# Tuning an antibody against maleylpyruvate isomerase

The target is maleylpyruvate isomerase from Actinomycetes, possibly just one domain of the enzyme. The site combines helices near both ends of its sequence with adjoining loops, and is rich in aspartate and arginine.

Target sequence: MSQPTRAALEWVRDDYEDLVRDADPRHLEAPSHGTRWTNRELLFHMWFGQRIARVMVPVMGGFSRLPAAVSHRYATALTWATAPYEWVNYAGSVAGARFAGLERARRWMARDTDWLLRWGEGASDADLGRGMSVPAGWDPYFQPWMSRAELLTWAPEHYRHHRRQLTLDRP

Starting antibody Fv: VH: EVQLVQSGAEVKKPGASVKVSCKASGFTNKSGKYHWVRQRPGQGLEWIGWIRGGDGSTMFDPKFQGKARITVDASISTAYLELSRLRSDDTAVYYCSRKSLLYWGQGTLVTVSS VL: AVVMTQTPLSLPVTLGQPASISCKSSQSLLSPVGEEVLNWFQQRPGQSPKRLIYLLDILSSGVPDRFSGSGSGTDFTLKISRVEAEDLGVYYCWQDLNKRITFGQGTKLEIK

The two are predicted to dock like this:
């Protein structure tokens, strides 16, 4: 994978470590800016983006070996499920933050990001070029077709987008 | 309410050492970073270094490497800055800070004069 | 080491008028994820520093919206749209891109 992408993933891992370790419990329950989540729930969601990237690497590998129409039909079907997906995404982050907690999310972020780093370093240009159609409406940074290389750049961008929505220093 | 309370002012002679304490209260996370920053009279801010409470790892500005020692006692949520071989130009207010320099102690004046 | 250079070092102002402070870094403050890791402090006489702005343009809690930050790469600006008497003090830019912190020299804001 490219050096800028590797540096971004390493930065994300280190930044999340500090965010969680230095969080003031009173600020965790404050609303985030521009989302329906508290800071606690948003921090959990920030990890979940990395898990999605990790899961999608083998999924893209599988779909890229099939005719393009297969992933197109799959992405189209998932687009029809956008409203249920948005509810699951919201409720999953609320539940995950409440029951799994941020200490687990911190450890999972490190593990999932390290997995992406190791996989990306070992991947050939051909492996990185594999991709599939995705439901672009599910995330503002998705495109209708994404390669694994673009997925690896998406994960830090998803993190950065939500990082600016945190209000951890506000009452 | 979070607070950082530092030890009182110190007067030292050149060549001596000083140890400044910074007690944190109201923070639930004992593993966070303590930063030390100094401000000499009429001058700007100088970052000294940090210590992470959870594992004791440190980082220093090269200017203070070998002169400053930073330690932490996580059981009482207290960080320490020790300066050795004091010189008159070490006269300054020394601050501790946490949460990426969001919370600050009240400062400790260390005066070094013969 | 990243060197932070502020101009001016002393800025006399008239109450109610705008003020602008420049900060230049010796290297880009763009993080690997595309954030400008540039922060601003205010230090009033006899007080500890107070964080005004972090990540280029995000106001810290309790900071009035007459303060704003902008810039990119190596050139950054703190603006006060209308200076009030409580704004007296010294303003510092600073960066923490690689877990090491460096400060600008400070800009003393003085009311004429």
């Amino acid at each position: 994978m490219s050096q800028p992408t590797r540096a971004a993933l390493e930065w994300v891992r280190d930044d999340y470590e500090d965010l969680v370790r230095d969080a003031d419990p009173r600020h965790l329950e404050a609303p985030s800016h521009g989302t329906r989540w508290t800071n606690r729930e948003l921090l959990f969601h920030m990890w979940f983006g990395q898990r999605i990237a990790r899961v999608m690497v083998p999924v893209m590998g599988g779909f890229s070996r099939l005719p393009a129409a297969v992933s197109h039909r799959y992405a189209t079907a998932l687009t029809w499920a956008t409203a249920p997906y948005e509810w699951v995404n919201y409720a999953g982050s609320v539940a995950g933050a409440r029951f799994a907690g941020l200490e687990r999310a911190r450890r999972w972020m490190a593990r999932d990001t390290d997995w992406l780093l190791r996989w990306g370093e070992g991947a050939s240009d051909a492996d990185l070029g594999r991709g599939m159609s995705v439901p672009a409406g599910w995330d503002p940074y998705f495109q209708p077709w994404m390669s694994r290389a673009e997925l690896l750049t998406w994960a830090p961008e998803h993190y950065r987008h939500h990082r600016r929505q945190l209000t951890l220093d506000r009452p | 309410e979070v607070q950082l309370v530092q030890s009182g002012a110190e007067v030292k002679k050149p060549g001596a050492s000083v140890k400044v304490s910074c007690k944190a209260s109201g923070f639930t996370n004992k593993s966070g970073k303590y930063h030390w920053v100094r401000q000499r009279p009429g001058q700007g801010l100088e970052w000294i270094g940090w210590i992470r409470g959870g594992d004791g790892s440190t980082m220093f500005d090269p200017k203070f490497q070998g002169k400053a020692r930073i330690t932490v006692d996580a059981s009482i949520s207290t960080a320490y800055l020790e300066l050795s071989r004091l010189r008159s130009d070490d006269t300054a207010v020394y601050y501790c800070s946490r949460k990426s320099l969001l919370y600050w102690g009240q400062g400790t004046l260390v005066t070094v004069s013969s | 080491a990243v060197v932070m250079t502020q101009t001016p070092l002393s800025l006399p102002v008239t109450l109610g008028q705008p003020a602008s402070i420049s900060c230049k870094s010796s290297q880009s403050l763009l993080s690997p994820v595309g954030e400008e890791v540039l922060n601003w402090f205010q230090q009033r006489p006899g007080q500890s520093p107070k964080r005004l702005i972090y990540l280029l343009d995000i106001l810290s809690s309790g900071v009035p919206d007459r303060f704003s930050g902008s810039g990119s790469g190596t050139d950054f600006t703190l603006k006060i749209s209308r200076v009030e008497a409580e704004d007296l003090g010294v303003y510092y830019c600073w960066q923490d891109l690689n877990k090491r912190i460096t400060f600008g020299q400070g800009t003393k804001l003085e009311i004429k």

Numbering runs sequentially along each chain and follows no antibody scheme. Every structure and binding outcome here is computed, and none is measured. Each variant is built on and compared with the template, the best design so far, which stays the same unless a replacement is stated.

## Heavy-chain K99Q

Heavy-chain K99, in CDR-H3, hydrogen-bonds to the target's H27 and L168 backbone. What happens when glutamine replaces it?

Predicted binding is greatly improved, and this variant becomes the template. Q99 keeps the L168 bond but loses the one to H27, so added contacts do not explain the gain. A neutral amide may be easier to bury here than a charged amine.

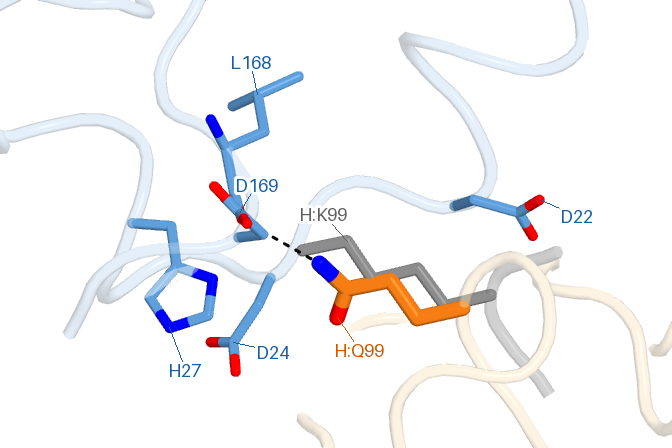
Heavy-chain K99Q near target D22, D24, H27, L168 and D169, with the old side chain gray, the new one orange and target residues blue. Each close-up shows one of several predicted models, with close polar atoms joined by dashes; the discussion ignores those that don't recur across predictions.

## Heavy-chain T28K + N29S

In CDR-H1, T28 rests against target P25, while N29 lies against R21 and hydrogen-bonds to its backbone. How do lysine and serine compare?

Predicted binding is essentially unchanged. K28 still meets P25, and S29 keeps the backbone bond, though not the packing. Both replacements can probably do enough of the original job.

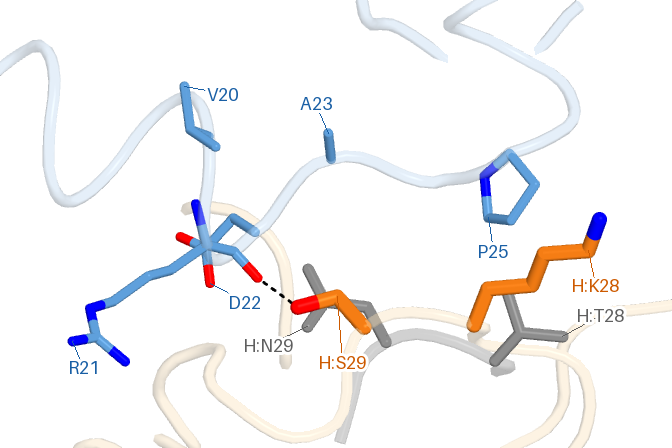
Heavy-chain T28K + N29S beside target R21, A23 and P25.

## Heavy-chain S100N + light-chain V33E

Heavy-chain S100 only grazes target D22. Light-chain V33, in CDR-L1, nestles against A8, W11 and R160, and its backbone hydrogen-bonds to R160. What do these changes do together?

The variant is expected to be a much weaker binder. It has no reliable modelled placement, so its contacts are unknown. A charge may suit valine's largely nonpolar niche poorly, but N100 could also be responsible.

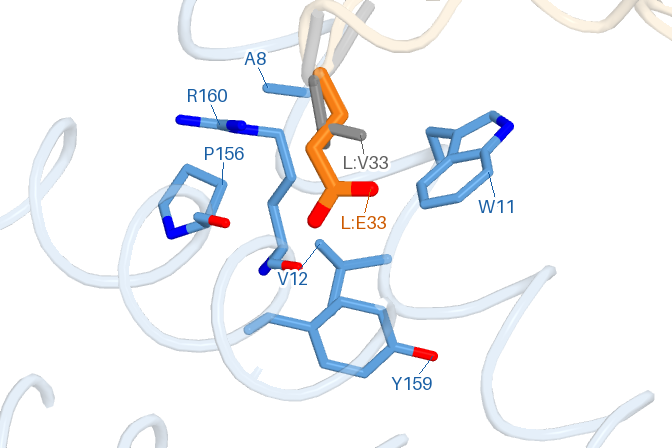
Light-chain V33E with target A8, W11, V12 and R160.

## Heavy-chain L102V

L102, in CDR-H3, leans on target D169. What follows from shortening it?

The change is predicted to be harmless, though no improvement. V102 makes no lasting contact, while heavy-chain D55 gains a salt bridge to R21, and Q99 and Y103 engage H27. The leucine contact may be minor, or these gains may offset its loss.

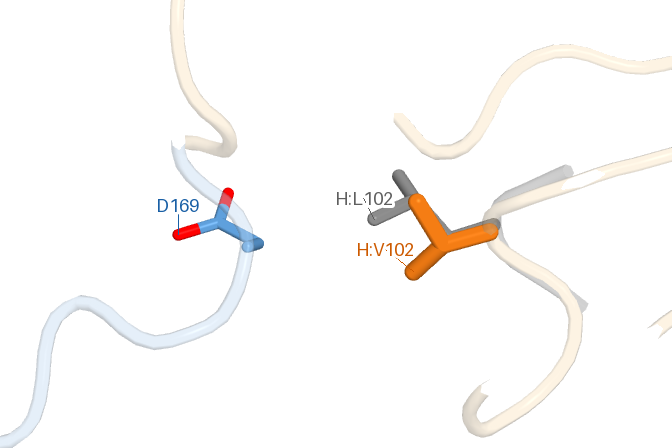
Heavy-chain L102V beside target D169.

## Light-chain V33Y + L59K

V33 sits among target A8, W11 and R160, and L59, in CDR-L2, brushes D169. How do tyrosine and lysine fare?

Predicted affinity decreases. Y33 reaches W11, D15 and R160 and hydrogen-bonds to R163, but gives up A8 and the backbone bond to R160. K59 finds no steady partner. A compact side chain may fit position 33 better, although neither change is isolated.

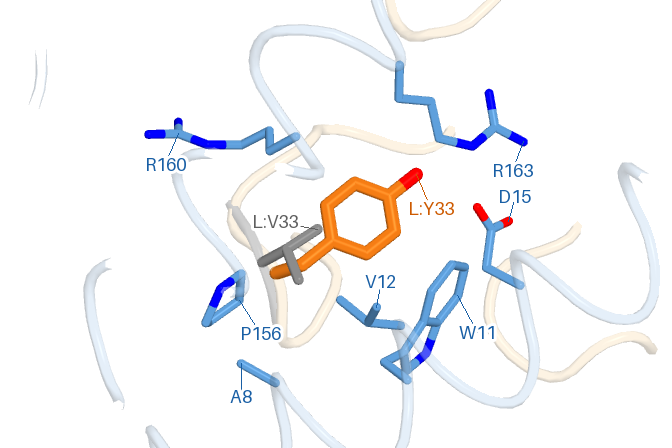
Light-chain V33Y among target A8, W11, D15, R160 and R163.

## Light-chain L56G + S60L

In CDR-L2, L56 has no consistent target contact and S60 just reaches D169. What is the effect of glycine and leucine here?

The pair is expected to hurt. Neither new residue adds a contact, and hydrogen bonds from light-chain S61 to D169 and heavy-chain Q99 to L168 disappear, though heavy-chain K33 gains a salt bridge to D22. Glycine may loosen the loop, but either change could be the cause.

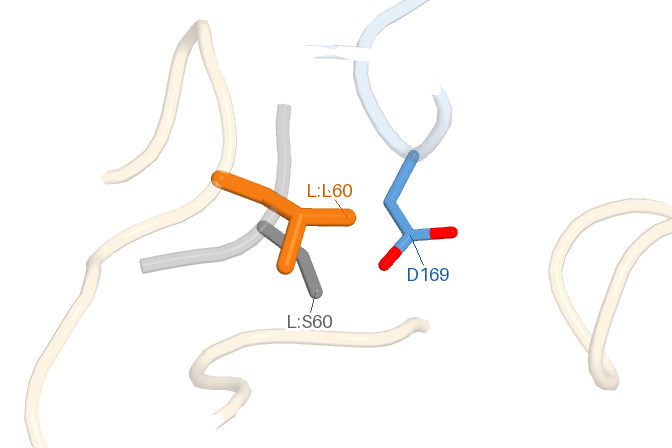
Light-chain S60L beside target D169.

## Heavy-chain S31N + light-chain L97W

Heavy-chain S31 lies against target R21, and light-chain L97, in CDR-L3, skims W11. What comes of enlarging both?

Predicted binding is about the same. N31 only brushes R21, and W97 has no stable contact. New interactions with D22 and D24 may balance those lost at L168 and D169.

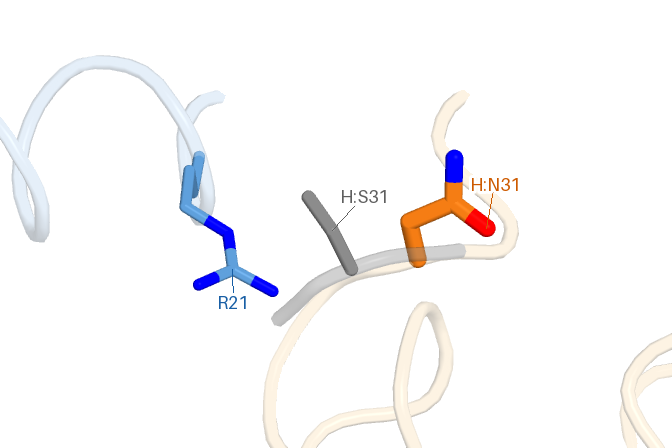
Heavy-chain S31N beside target R21.

## Light-chain S31K + L97K

Light-chain S31 sits against target W11, which L97 touches lightly. How does a lysine at each position affect binding?

Predicted affinity decreases sharply, and no dependable binding arrangement emerges. Two long, positive side chains may crowd W11 or be repelled by nearby target arginines, but their separate effects are unknown.

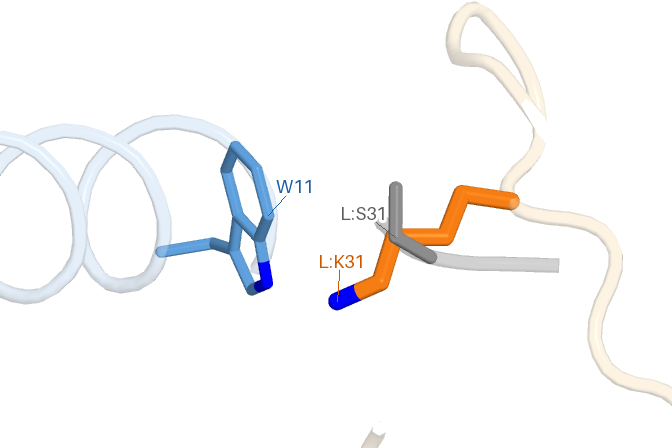
Light-chain S31K near target W11, with the variant overlaid on the template's pose.

## Heavy-chain Y103P

Y103, in CDR-H3, hydrogen-bonds to target H27. What happens with proline in its place?

The change is predicted to be harmless but brings no benefit. P103 makes no regular contact, and heavy-chain packing on P25 and R21 fades, while N29 and K33 make new contacts with D22. The H27 bond appears dispensable, perhaps because these compensate.

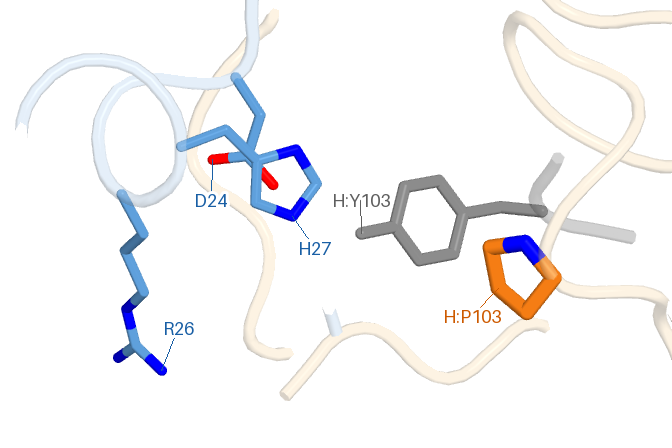
Heavy-chain Y103P near target D24, R26 and H27.

## Heavy-chain S31N + D55T

S31 rests on target R21, while D55, in CDR-H2, only grazes it. How does this pairing perform?

It is expected to be a stronger binder and becomes the template, carrying both changes forward with Q99. N31 packs against R21, and T55 remains peripheral. Heavy-chain N29 gains a bond to the D22 backbone and R52 a salt bridge to D22, while light-chain R51 loses its bridge to D169. A better fit around D22 may explain the gain, but neither change is tested alone.

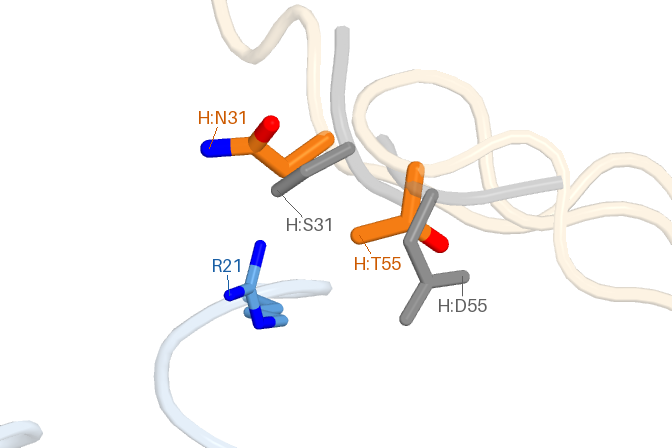
Heavy-chain S31N + D55T around target R21.

## Heavy-chain S100L + light-chain S60I

Heavy-chain S100 now has no steady target contact, and light-chain S60 brushes P171. What do larger, nonpolar side chains do?

Predicted binding is effectively unchanged. L100 stays clear of the target, I60 settles against D169, and heavy-chain K33 loses a backbone hydrogen bond to D22. Nonpolar contact with an aspartate probably offers little.

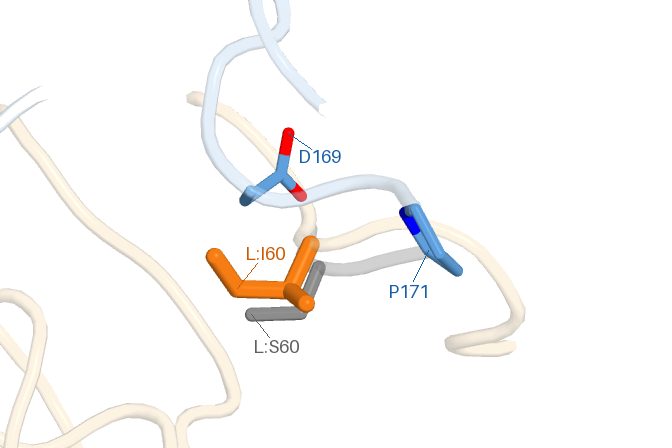
Light-chain S60I near target D169 and P171.

## Heavy-chain Q99E + light-chain L55A

Heavy-chain Q99 lightly touches target D22, D24, H27 and L168, and light-chain L55 skims R163 and R164. What results from adding a charge at one and trimming the other?

Together they are predicted to be harmful. E99 forms a salt bridge with R26 but sits near the like-charged D24, while A55 only grazes R164. Repulsion may outweigh the bridge, which fits a preference for a neutral residue at 99, although L55A could contribute.

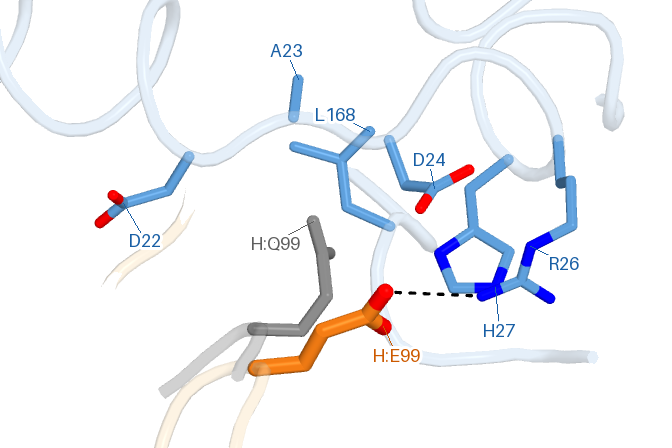
Heavy-chain Q99E among target D22, D24, R26 and H27.

## Heavy-chain N31Y + light-chain G34E

Heavy-chain N31 lies against target R21, and the backbone of light-chain G34 hydrogen-bonds to R160. How do tyrosine and glutamate compare?

Predicted binding is greatly reduced. Y31 still meets R21, but E34 loses the R160 bond, and heavy-chain N29 loses its bonds to the D22 and A23 backbone. Glycine may permit a loop shape that glutamate resists, or tyrosine may displace CDR-H1.

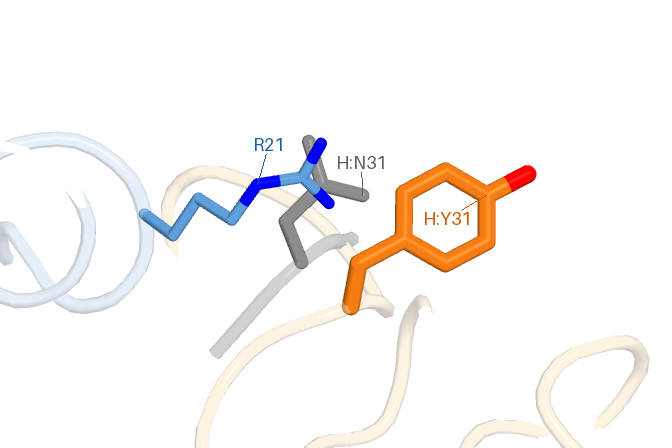
Heavy-chain N31Y beside target R21.

## Heavy-chain Q99N + S100L

Q99 brushes target D22, D24, H27 and L168, while S100 has no regular partner. What do a shorter amide and a leucine bring?

The pair is expected neither to help nor to hurt. N99 grazes D24 and H27, and L100 stays out of steady contact. This suggests that neutrality matters more than exact length at 99.

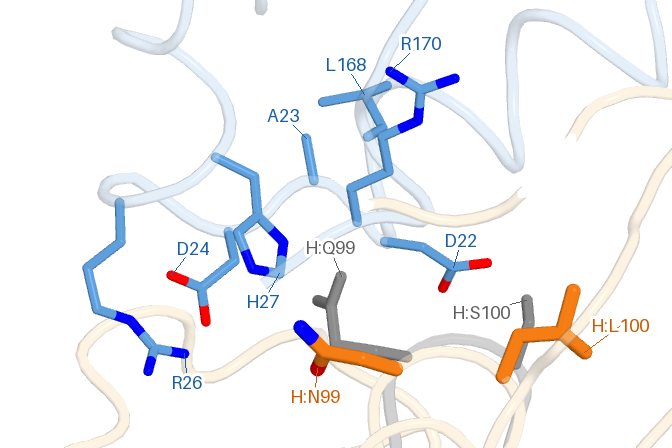
Heavy-chain Q99N + S100L near target D22, D24, H27 and L168.

## Light-chain P32R + E35S

In CDR-L1, P32 sits against target A7 and W11, and E35 against R160 and R164. What happens when both are replaced?

The variant is expected to be a far weaker binder, and the antibody shifts position. R32 merely brushes T153, S35 meets W11 and R160, and heavy-chain R52 loses its bridge to D22. Losing proline's rigid fit, the acid facing the arginines, or both probably unseats the loop.

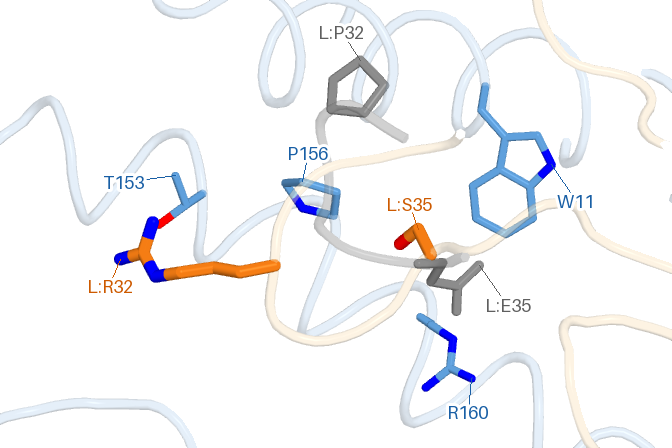
Light-chain P32R + E35S near target W11, T153 and R160, with the old binder overlaid on the new pose.

## Heavy-chain G32A + S100L

G32, in CDR-H1, just reaches target R21 and D22, and S100 makes no lasting contact. What is the effect of alanine and leucine?

Predicted affinity increases, and both changes enter the template. A32 packs against D22 and light-chain K99 against D18, though heavy-chain N29 loses its D22 bond. L100 again has no steady contact. Since it brings no net gain in its other pairings, alanine is the likelier contributor, perhaps filling a gap or stiffening the loop.

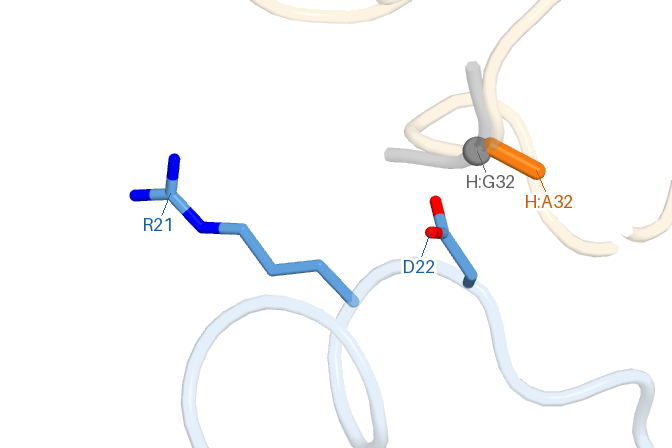
Heavy-chain G32A beside target R21 and D22.

## The resulting design

The best design carries heavy-chain S31N + G32A + D55T + K99Q + S100L, with the light chain unaltered. Its interface is modelled with confidence, and it is expected to be a much stronger binder than the starting antibody.

Final sequence: VH: EVQLVQSGAEVKKPGASVKVSCKASGFTNKNAKYHWVRQRPGQGLEWIGWIRGGTGSTMFDPKFQGKARITVDASISTAYLELSRLRSDDTAVYYCSRQLLLYWGQGTLVTVSS VL: AVVMTQTPLSLPVTLGQPASISCKSSQSLLSPVGEEVLNWFQQRPGQSPKRLIYLLDILSSGVPDRFSGSGSGTDFTLKISRVEAEDLGVYYCWQDLNKRITFGQGTKLEIK

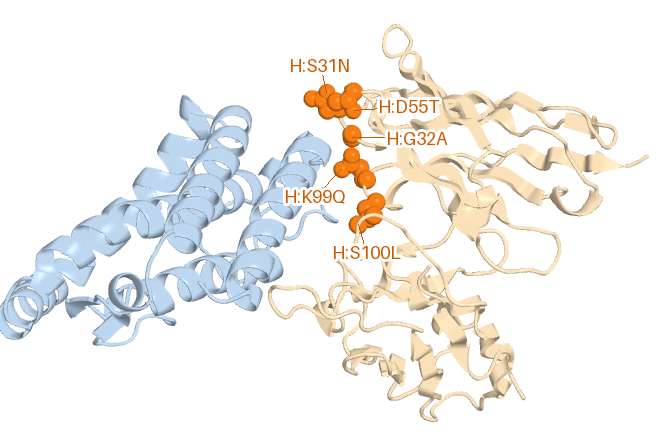
The final complex, with the target pale blue, the binder pale orange and side chains that differ from the start as orange spheres.

## What this target wants

The predictions favor a compact CDR-L1, with light-chain S31, P32 and V33 against the target's A7, A8 and W11 patch, and glycine at 34. Acidic light-chain E35 and D57 pair with the target's R160 and R164 patch, while light-chain Y54 and S61 hydrogen-bond to L166 and D169. Basic heavy-chain K33 and R52 and light-chain K99 surround target D18, with R52 also reaching D22, though no variant tests these basic residues.

Along the target's R21 to H27 stretch, the predictions favor a neutral amide at heavy-chain 99, alanine at 32 and modest polar residues at 29, 31 and 55. Heavy-chain 28, 100, 102 and 103 appear more tolerant.

They argue against lysine or glutamate at heavy-chain 99, bulk or new charge at light-chain 31 to 34, and removing the acid at light-chain 35. Most of these cautions come from paired changes, so they say more about regions than about single residues.